# Reading a nanobody's interface with an ArsR family regulator

The surface this nanobody covers combines exposed backbone, acidic side chains and hydrophobic patches on helices. It belongs to the target, an ArsR family transcriptional regulator from Alphaproteobacteria. All structures and binding outcomes here come from computation, not measurement.

Target sequence: MDAQSAVSALGALAQEHRLALFRLLVQAGEDGMPAGAIADALGVPNSSLSFHLAQLSKAGLVLQERRHRSIIYRADYGAMNDLLDYLMENCCAGADCGSTPGCAVENPETQPERKSA

Starting nanobody: EVQLVESGGGVVQPGGSLRLSCAASGFTISSYNLYWYRQAAGIERELIASILAEDITVYVDSVKGRFTISRDNSENTMYLQMNSLRAEDTGLYYCTAREIVFRGFRIKIGPRYWGQGTLVTVSS

A model of the two together, with the target as the first chain:
């Protein structure tokens, strides 16, 4: 990810409704949500939601897919993790932070019942 | 061993009701996103309802107002209450589960588990 892409992504997230929308889609997983369910959960009109989804999609943070009779929106986890990696790339002066959570809090990975994947 | 087992499918008349169950074993459902998918003959499997770990419920328009997803953490079981059933609701209904985990500042998608499906037939 380059600086221009990072600025674009941060700009797309720098609005109250778009931030809440993106966080909701992160929680929803790869299965995503249709626009109506997003509007209901956020309490915003569908017309303003369409604009916000377009802004997030243009920034590469949201994907959409037509499934049967619905359009499903989902967060691009790869794009979000790339943004986070870009913001943190000089954490610990480029050194491995090891098990110590340098710039971010990270719990040690544990056995499969709490698995990461 | 992780298992999801659907039950409650059957034959019902239009306008009728069914309650599907999805019993989980090998993991605790409370920290998982849980989903119902359905597959009609000749059509790709479609998401119809979700209940996220924070109990946020999600419905596609075709079932909204007619179907209710819920879970009972004490029984480790998810449910789908289906009311006002229509012929187009006929299909094989699957439950599925996935954990979204946060490892430090990263977002990771956990493994997905699927049930075998339960058949719902809506006909006169």
């Amino acid at each position: 990810m380059d600086a221009q892409s990072a600025v674009s992504a941060l700009g797309a997230l720098a609005q109250e409704h778009r931030l809440a929308l993106f966080r909701l889609l992160v929680q929803a997983g790869e299965d995503g949500m249709p626009a109506g369910a997003i509007a209901d959960a956020l309490g915003v009109p569908n017309s303003s939601l369409s604009f916000h989804l377009a802004q997030l999609s243009k920034a590469g943070l949201v994907l959409q897919e037509r499934r049967h009779r619905s359009i499903i929106y989902r967060a691009d986890y790869g794009a979000m993790n790339d943004l986070l990696d870009y913001l943190m790339e000089n954490c610990c002066a480029g050194a491995d932070c090891g098990s110590t959570p340098g710039c971010a809090v990270e719990n040690p990975e544990t056995q499969p019942e709490r698995k990461s994947a | 061993e992780v298992q999801l087992v659907e039950s409650g499918g059957g034959v019902v008349q239009p306008g009728g009701s069914l309650r599907l169950s999805c019993a989980a074993s090998g993991f605790t459902i409370s920290s998982y996103n849980l989903y119902w998918y359905r597959q009609a003959a000749g059509i790709e499997r479609e998401l119809i309802a979700s209940i996220l770990a924070e109990d946020i419920t999600v419905y596609v328009d075709s079932v909204k107002g007619r179907f209710t997803i819920s879970r009972d953490n004490s029984e480790n079981t998810m449910y789908l209450q289906m009311n006002s059933l229509r012929a187009e609701d006929t299909g094989l209904y699957y439950c599925t589960a996935r954990e979204i985990v946060f490892r430090g500042f990263r977002i990771k998608i956990g493994p997905r588990y699927w049930g075998q499906g339960t058949l719902v037939t809506v006909s006169s």

Numbering runs sequentially along each chain, not by an antibody scheme. Each trial edits the current lead, the best nanobody so far.

## CDR3 glycines

Q: What does Gly110Tyr do to predicted affinity for the target?

A: It lowers it. Gly110 has no stable target contact, and with tyrosine the binder cannot be placed reliably. The loop may need glycine's small size or flexibility.

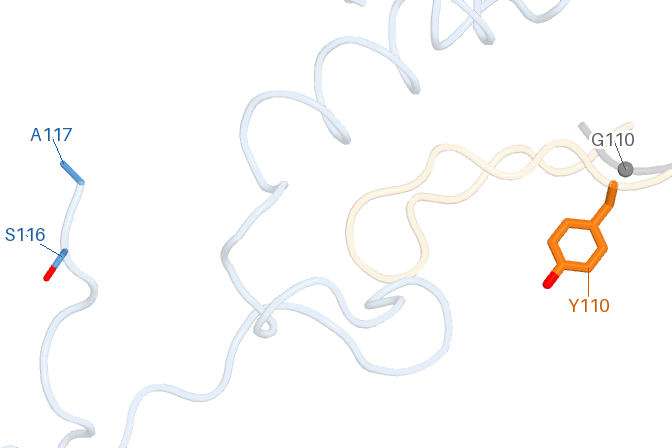
Gly110Tyr beside target Ser116 and Ala117, with the old side chain gray, the new one orange and target residues blue. Throughout, dashed lines are the polar contacts of just the one model drawn; a bond that most other predictions lack is treated as absent in the text.

Q: Is Gly104Lys predicted to hurt the interaction?

A: No, it stays about the same. Glycine has no lasting partner, whereas lysine rests against target Gly98, and binder Phe105 gains contact with target Gly102. Extra contact need not bring an advantage, and the edit is dropped.

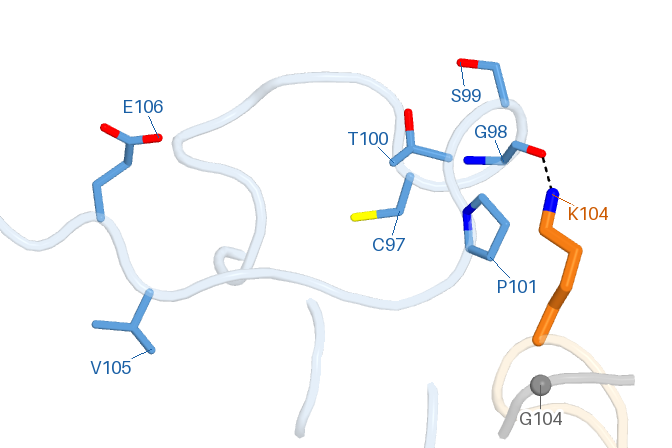
Gly104Lys with target Cys97, Gly98, Ser99 and nearby residues.

## Around target Gln27 to Asp31

Q: Suppose Glu54Ser were present. Would the nanobody be a poorer binder in the model?

A: No, a better one, and it becomes the current lead. In CDR2, glutamate only grazes target Gln27, while serine hydrogen-bonds to it. The short hydroxyl side chain seems well placed for that partner.

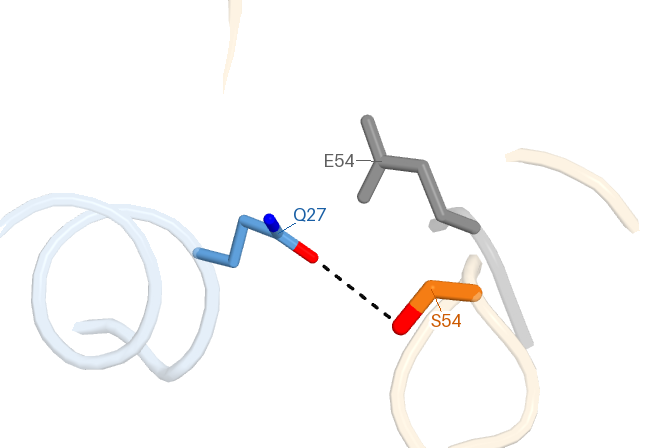
Glu54Ser beside target Gln27.

Q: Suppose Arg98Leu were swapped in. Would that upgrade predicted binding?

A: Yes, and the edit is kept. This CDR3 arginine lies against target Glu30 and forms a salt bridge with it; leucine merely brushes target Glu30 and Asp31. The contacts do not explain the gain, though a salt bridge does not always repay the cost of stripping water from its charges.

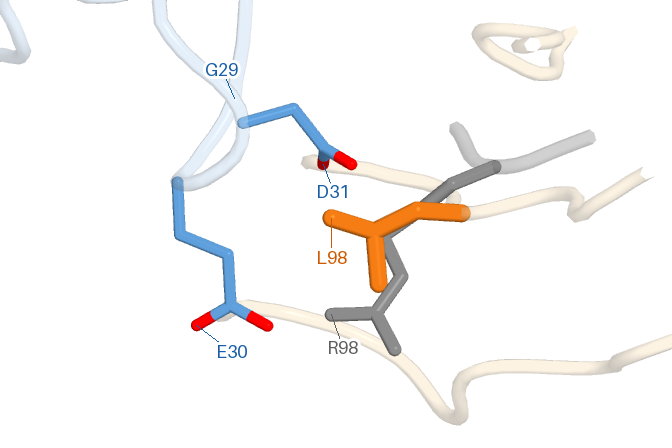
Arg98Leu with target Gly29, Glu30 and Asp31.

Q: Would the Ser54Arg variant be expected to outcompete the current lead?

A: No, it would plausibly lose, so serine stays. The hydrogen bond to target Gln27 gives way to a glancing touch. Glutamate and arginine both trail serine, suggesting that a long side chain of either charge fits poorly here.

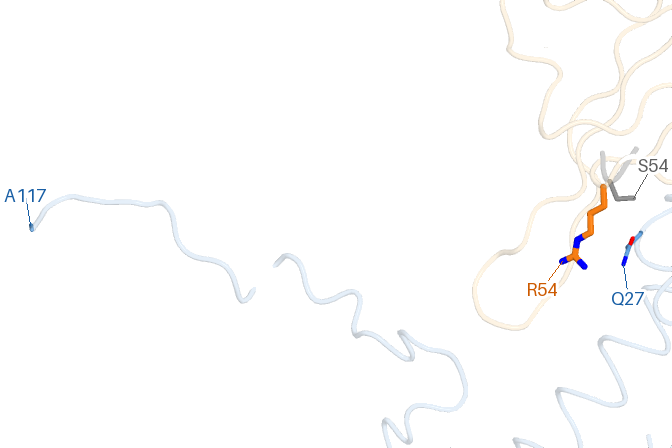
Ser54Arg with target Gln27 and Ala117.

Q: If the current lead acquires Ile100Asp, which way does computed binding move?

A: Downward. In CDR3, isoleucine sits against target Gly29. Aspartate instead hydrogen-bonds to target Tyr77, while binder Tyr35 loses its hydrogen bond to target Asp31. Trading hydrophobic contact for negative charge near an acidic loop probably costs more than the new bond returns.

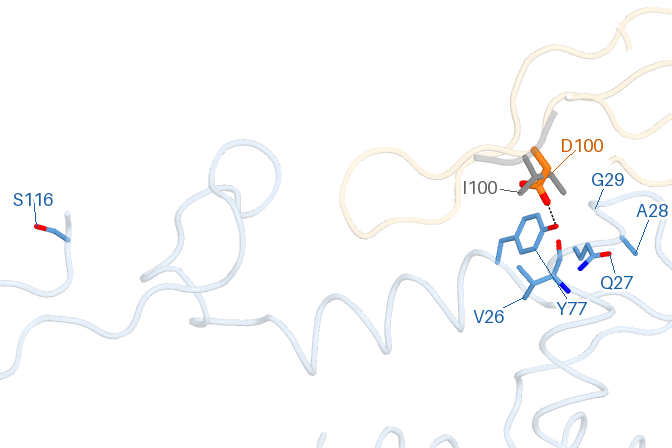
Ile100Asp with target Val26 through Gly29 and Tyr77.

## Along CDR3 and CDR2

Q: How does Arg103Tyr affect modelled affinity?

A: It leaves it essentially unchanged, and arginine remains. Neither side chain holds a target contact at this CDR3 position. Binder Phe105 newly meets target Pro101, without evident benefit.

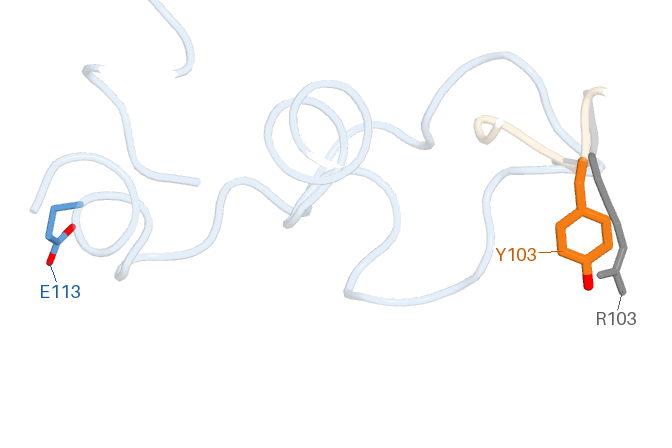
Arg103Tyr near target Glu113.

Q: Is Leu52Ala likely to harm the predicted interaction?

A: Yes, severely. This CDR2 leucine nestles against target Gln27 and Ala28, and the alanine variant has no trustworthy bound arrangement. A methyl group is probably too small to fill the space leucine leaves.

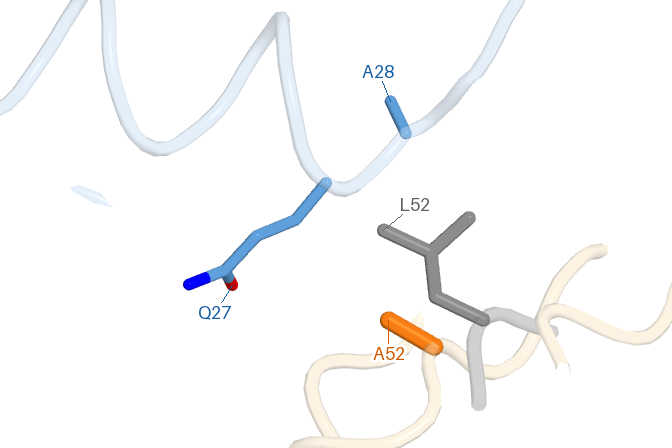
Leu52Ala beside target Gln27 and Ala28.

Q: With Tyr59Asn present, would the nanobody be expected to bind more poorly?

A: No, about as well as before, so the current lead stands. Both residues only skim target Pro34 and Ala37, suggesting that this CDR2 ring contributes little to the interface.

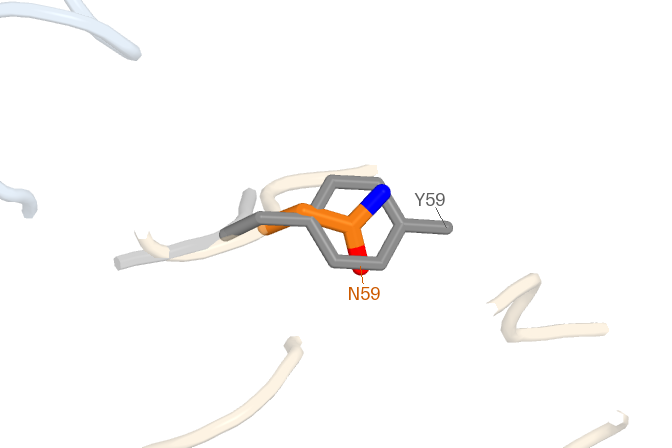
Tyr59Asn, with no target residue close enough to draw.

Q: Would swapping in Arg106Lys be an upgrade for computed binding?

A: No, more of a wash, and arginine stays. Either CDR3 residue leans on target Asn81 and forms a salt bridge with target Asp85. A positive charge on a long, flexible side chain appears sufficient.

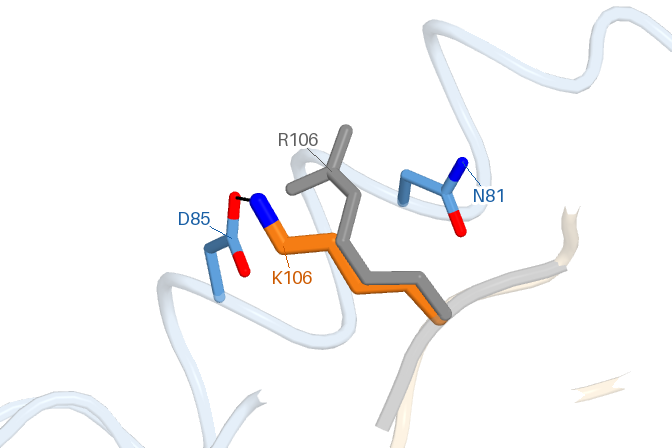
Arg106Lys with target Asn81 and Asp85.

Q: Would Leu52Asn beat the current lead to the target in the model?

A: No, it is predicted to lose by a wide margin. Leucine covers target Gln27 and Ala28, but with asparagine the binder's placement becomes uncertain. Asparagine is nearer leucine's size than alanine is, yet polar, so the position seems to need both bulk and hydrophobicity.

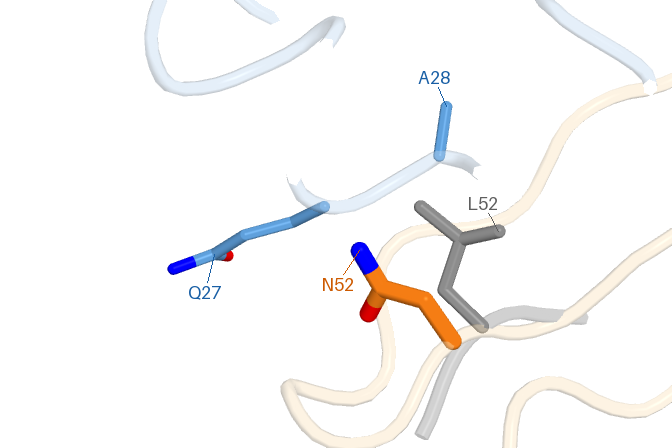
Leu52Asn beside target Gln27 and Ala28.

Q: If the current lead takes on Val101Gly, where does predicted binding go?

A: Upward, and the edit carries forward. Neither residue makes a steady target contact, so contacts offer no explanation. Glycine may let CDR3 adopt a backbone shape that branched valine resists.

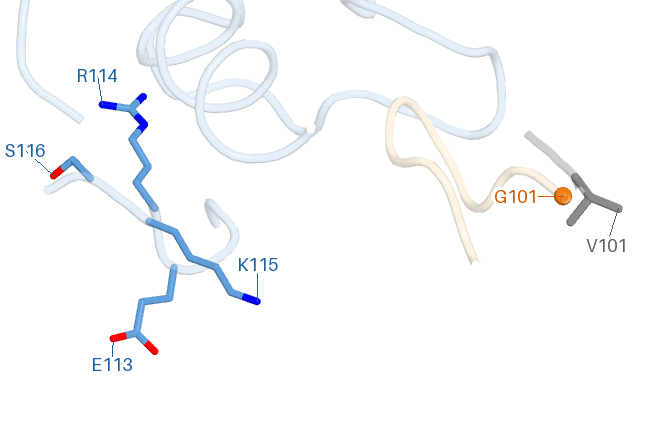
Val101Gly with target Glu113 through Ser116.

## CDR1 and the target backbone

Q: What does Tyr35His do to computed affinity?

A: It leaves it about level, and tyrosine is retained. Histidine preserves the packing and hydrogen bond with target Asp31 but loses the bond to the backbone of target Ala28. Binder Ile100 gains contact with target Tyr77, which may compensate.

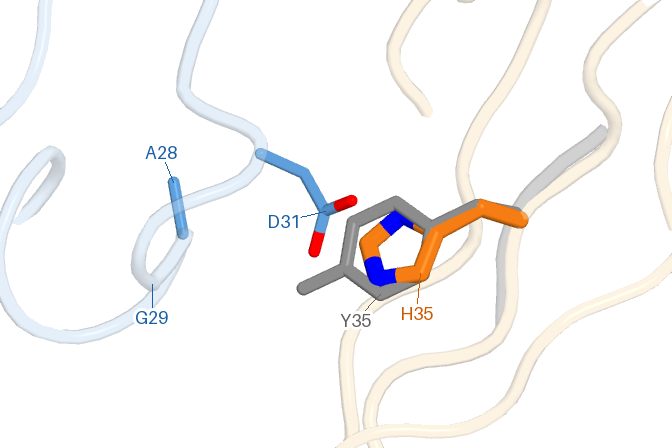
Tyr35His with target Ala28, Gly29 and Asp31.

Q: Is Asn33Leu expected to hurt the interaction?

A: Yes, greatly. Asparagine hydrogen-bonds to the backbone of target Gln27 and Ala28, whereas leucine scarcely reaches them or Gly29. Binder Leu98 and Ile100 gain packing against target Glu30 and Tyr77, respectively, but that apparently cannot make up for backbone groups losing their polar partner.

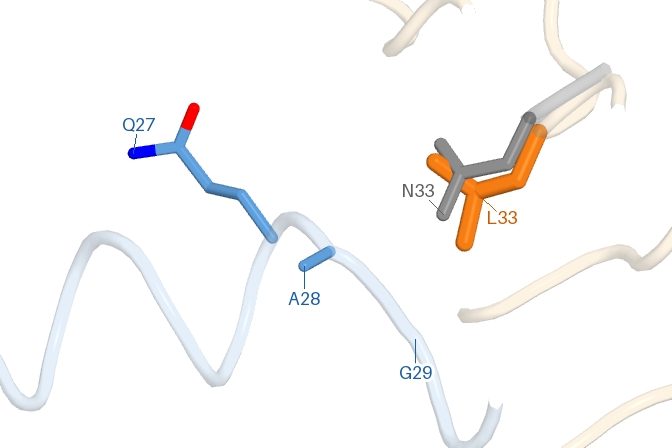
Asn33Leu with target Gln27, Ala28 and Gly29.

## The target helix around Asp85

Q: Suppose Phe105Tyr were present. Would the nanobody be predicted to bind worse?

A: No, better, and the edit is kept. Both rings lie against target Leu84, Asp85 and Met88. Tyrosine adds a hydrogen bond to Asp85, and its backbone bonds to that of target Gly98. The gain plausibly comes from adding polar bonds while preserving the ring's packing.

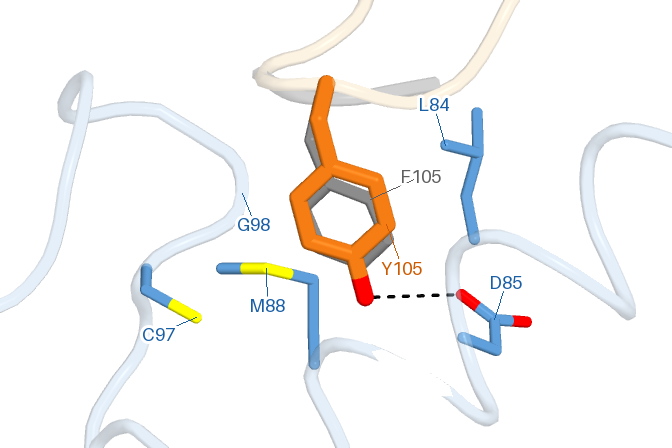
Phe105Tyr with target Leu84, Asp85, Met88, Cys97 and Gly98.

## The whole interface

The best design in the series carries Glu54Ser, Arg98Leu, Val101Gly and Phe105Tyr. Its predicted binding is far better than the starting nanobody's, and its interface is modelled with confidence.

Final sequence: EVQLVESGGGVVQPGGSLRLSCAASGFTISSYNLYWYRQAAGIERELIASILASDITVYVDSVKGRFTISRDNSENTMYLQMNSLRAEDTGLYYCTALEIGFRGYRIKIGPRYWGQGTLVTVSS

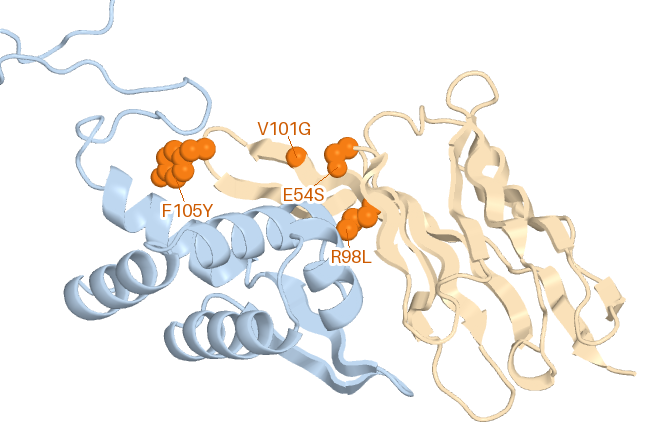
The final complex, with the target pale blue, the binder pale orange and side chains that differ from the start as orange spheres.

Around target Gln27 to Gly29, the predictions favor a binder with hydrogen-bonding Asn33, bulky hydrophobic Leu52, small polar Ser54 and nonpolar Ile100. Target Asp31 accepts either tyrosine or histidine at binder position 35. Against the target's Asp85 helix, they favor a hydroxyl-bearing ring at binder position 105, with arginine or lysine serving equally at 106. Binder Leu98 and Gly101 are also preferred, for reasons the contacts leave open.

Other modelled contacts go untested, including binder Tyr37 and Arg112 with target Asp31, and binder Ile107 and Ile109 with target Tyr77.

The predictions argue most strongly against shrinking binder Leu52 or making it polar, and against a nonpolar replacement for binder Asn33. They also disfavor long charged side chains at binder position 54, aspartate at 100 and a bulky ring at 110.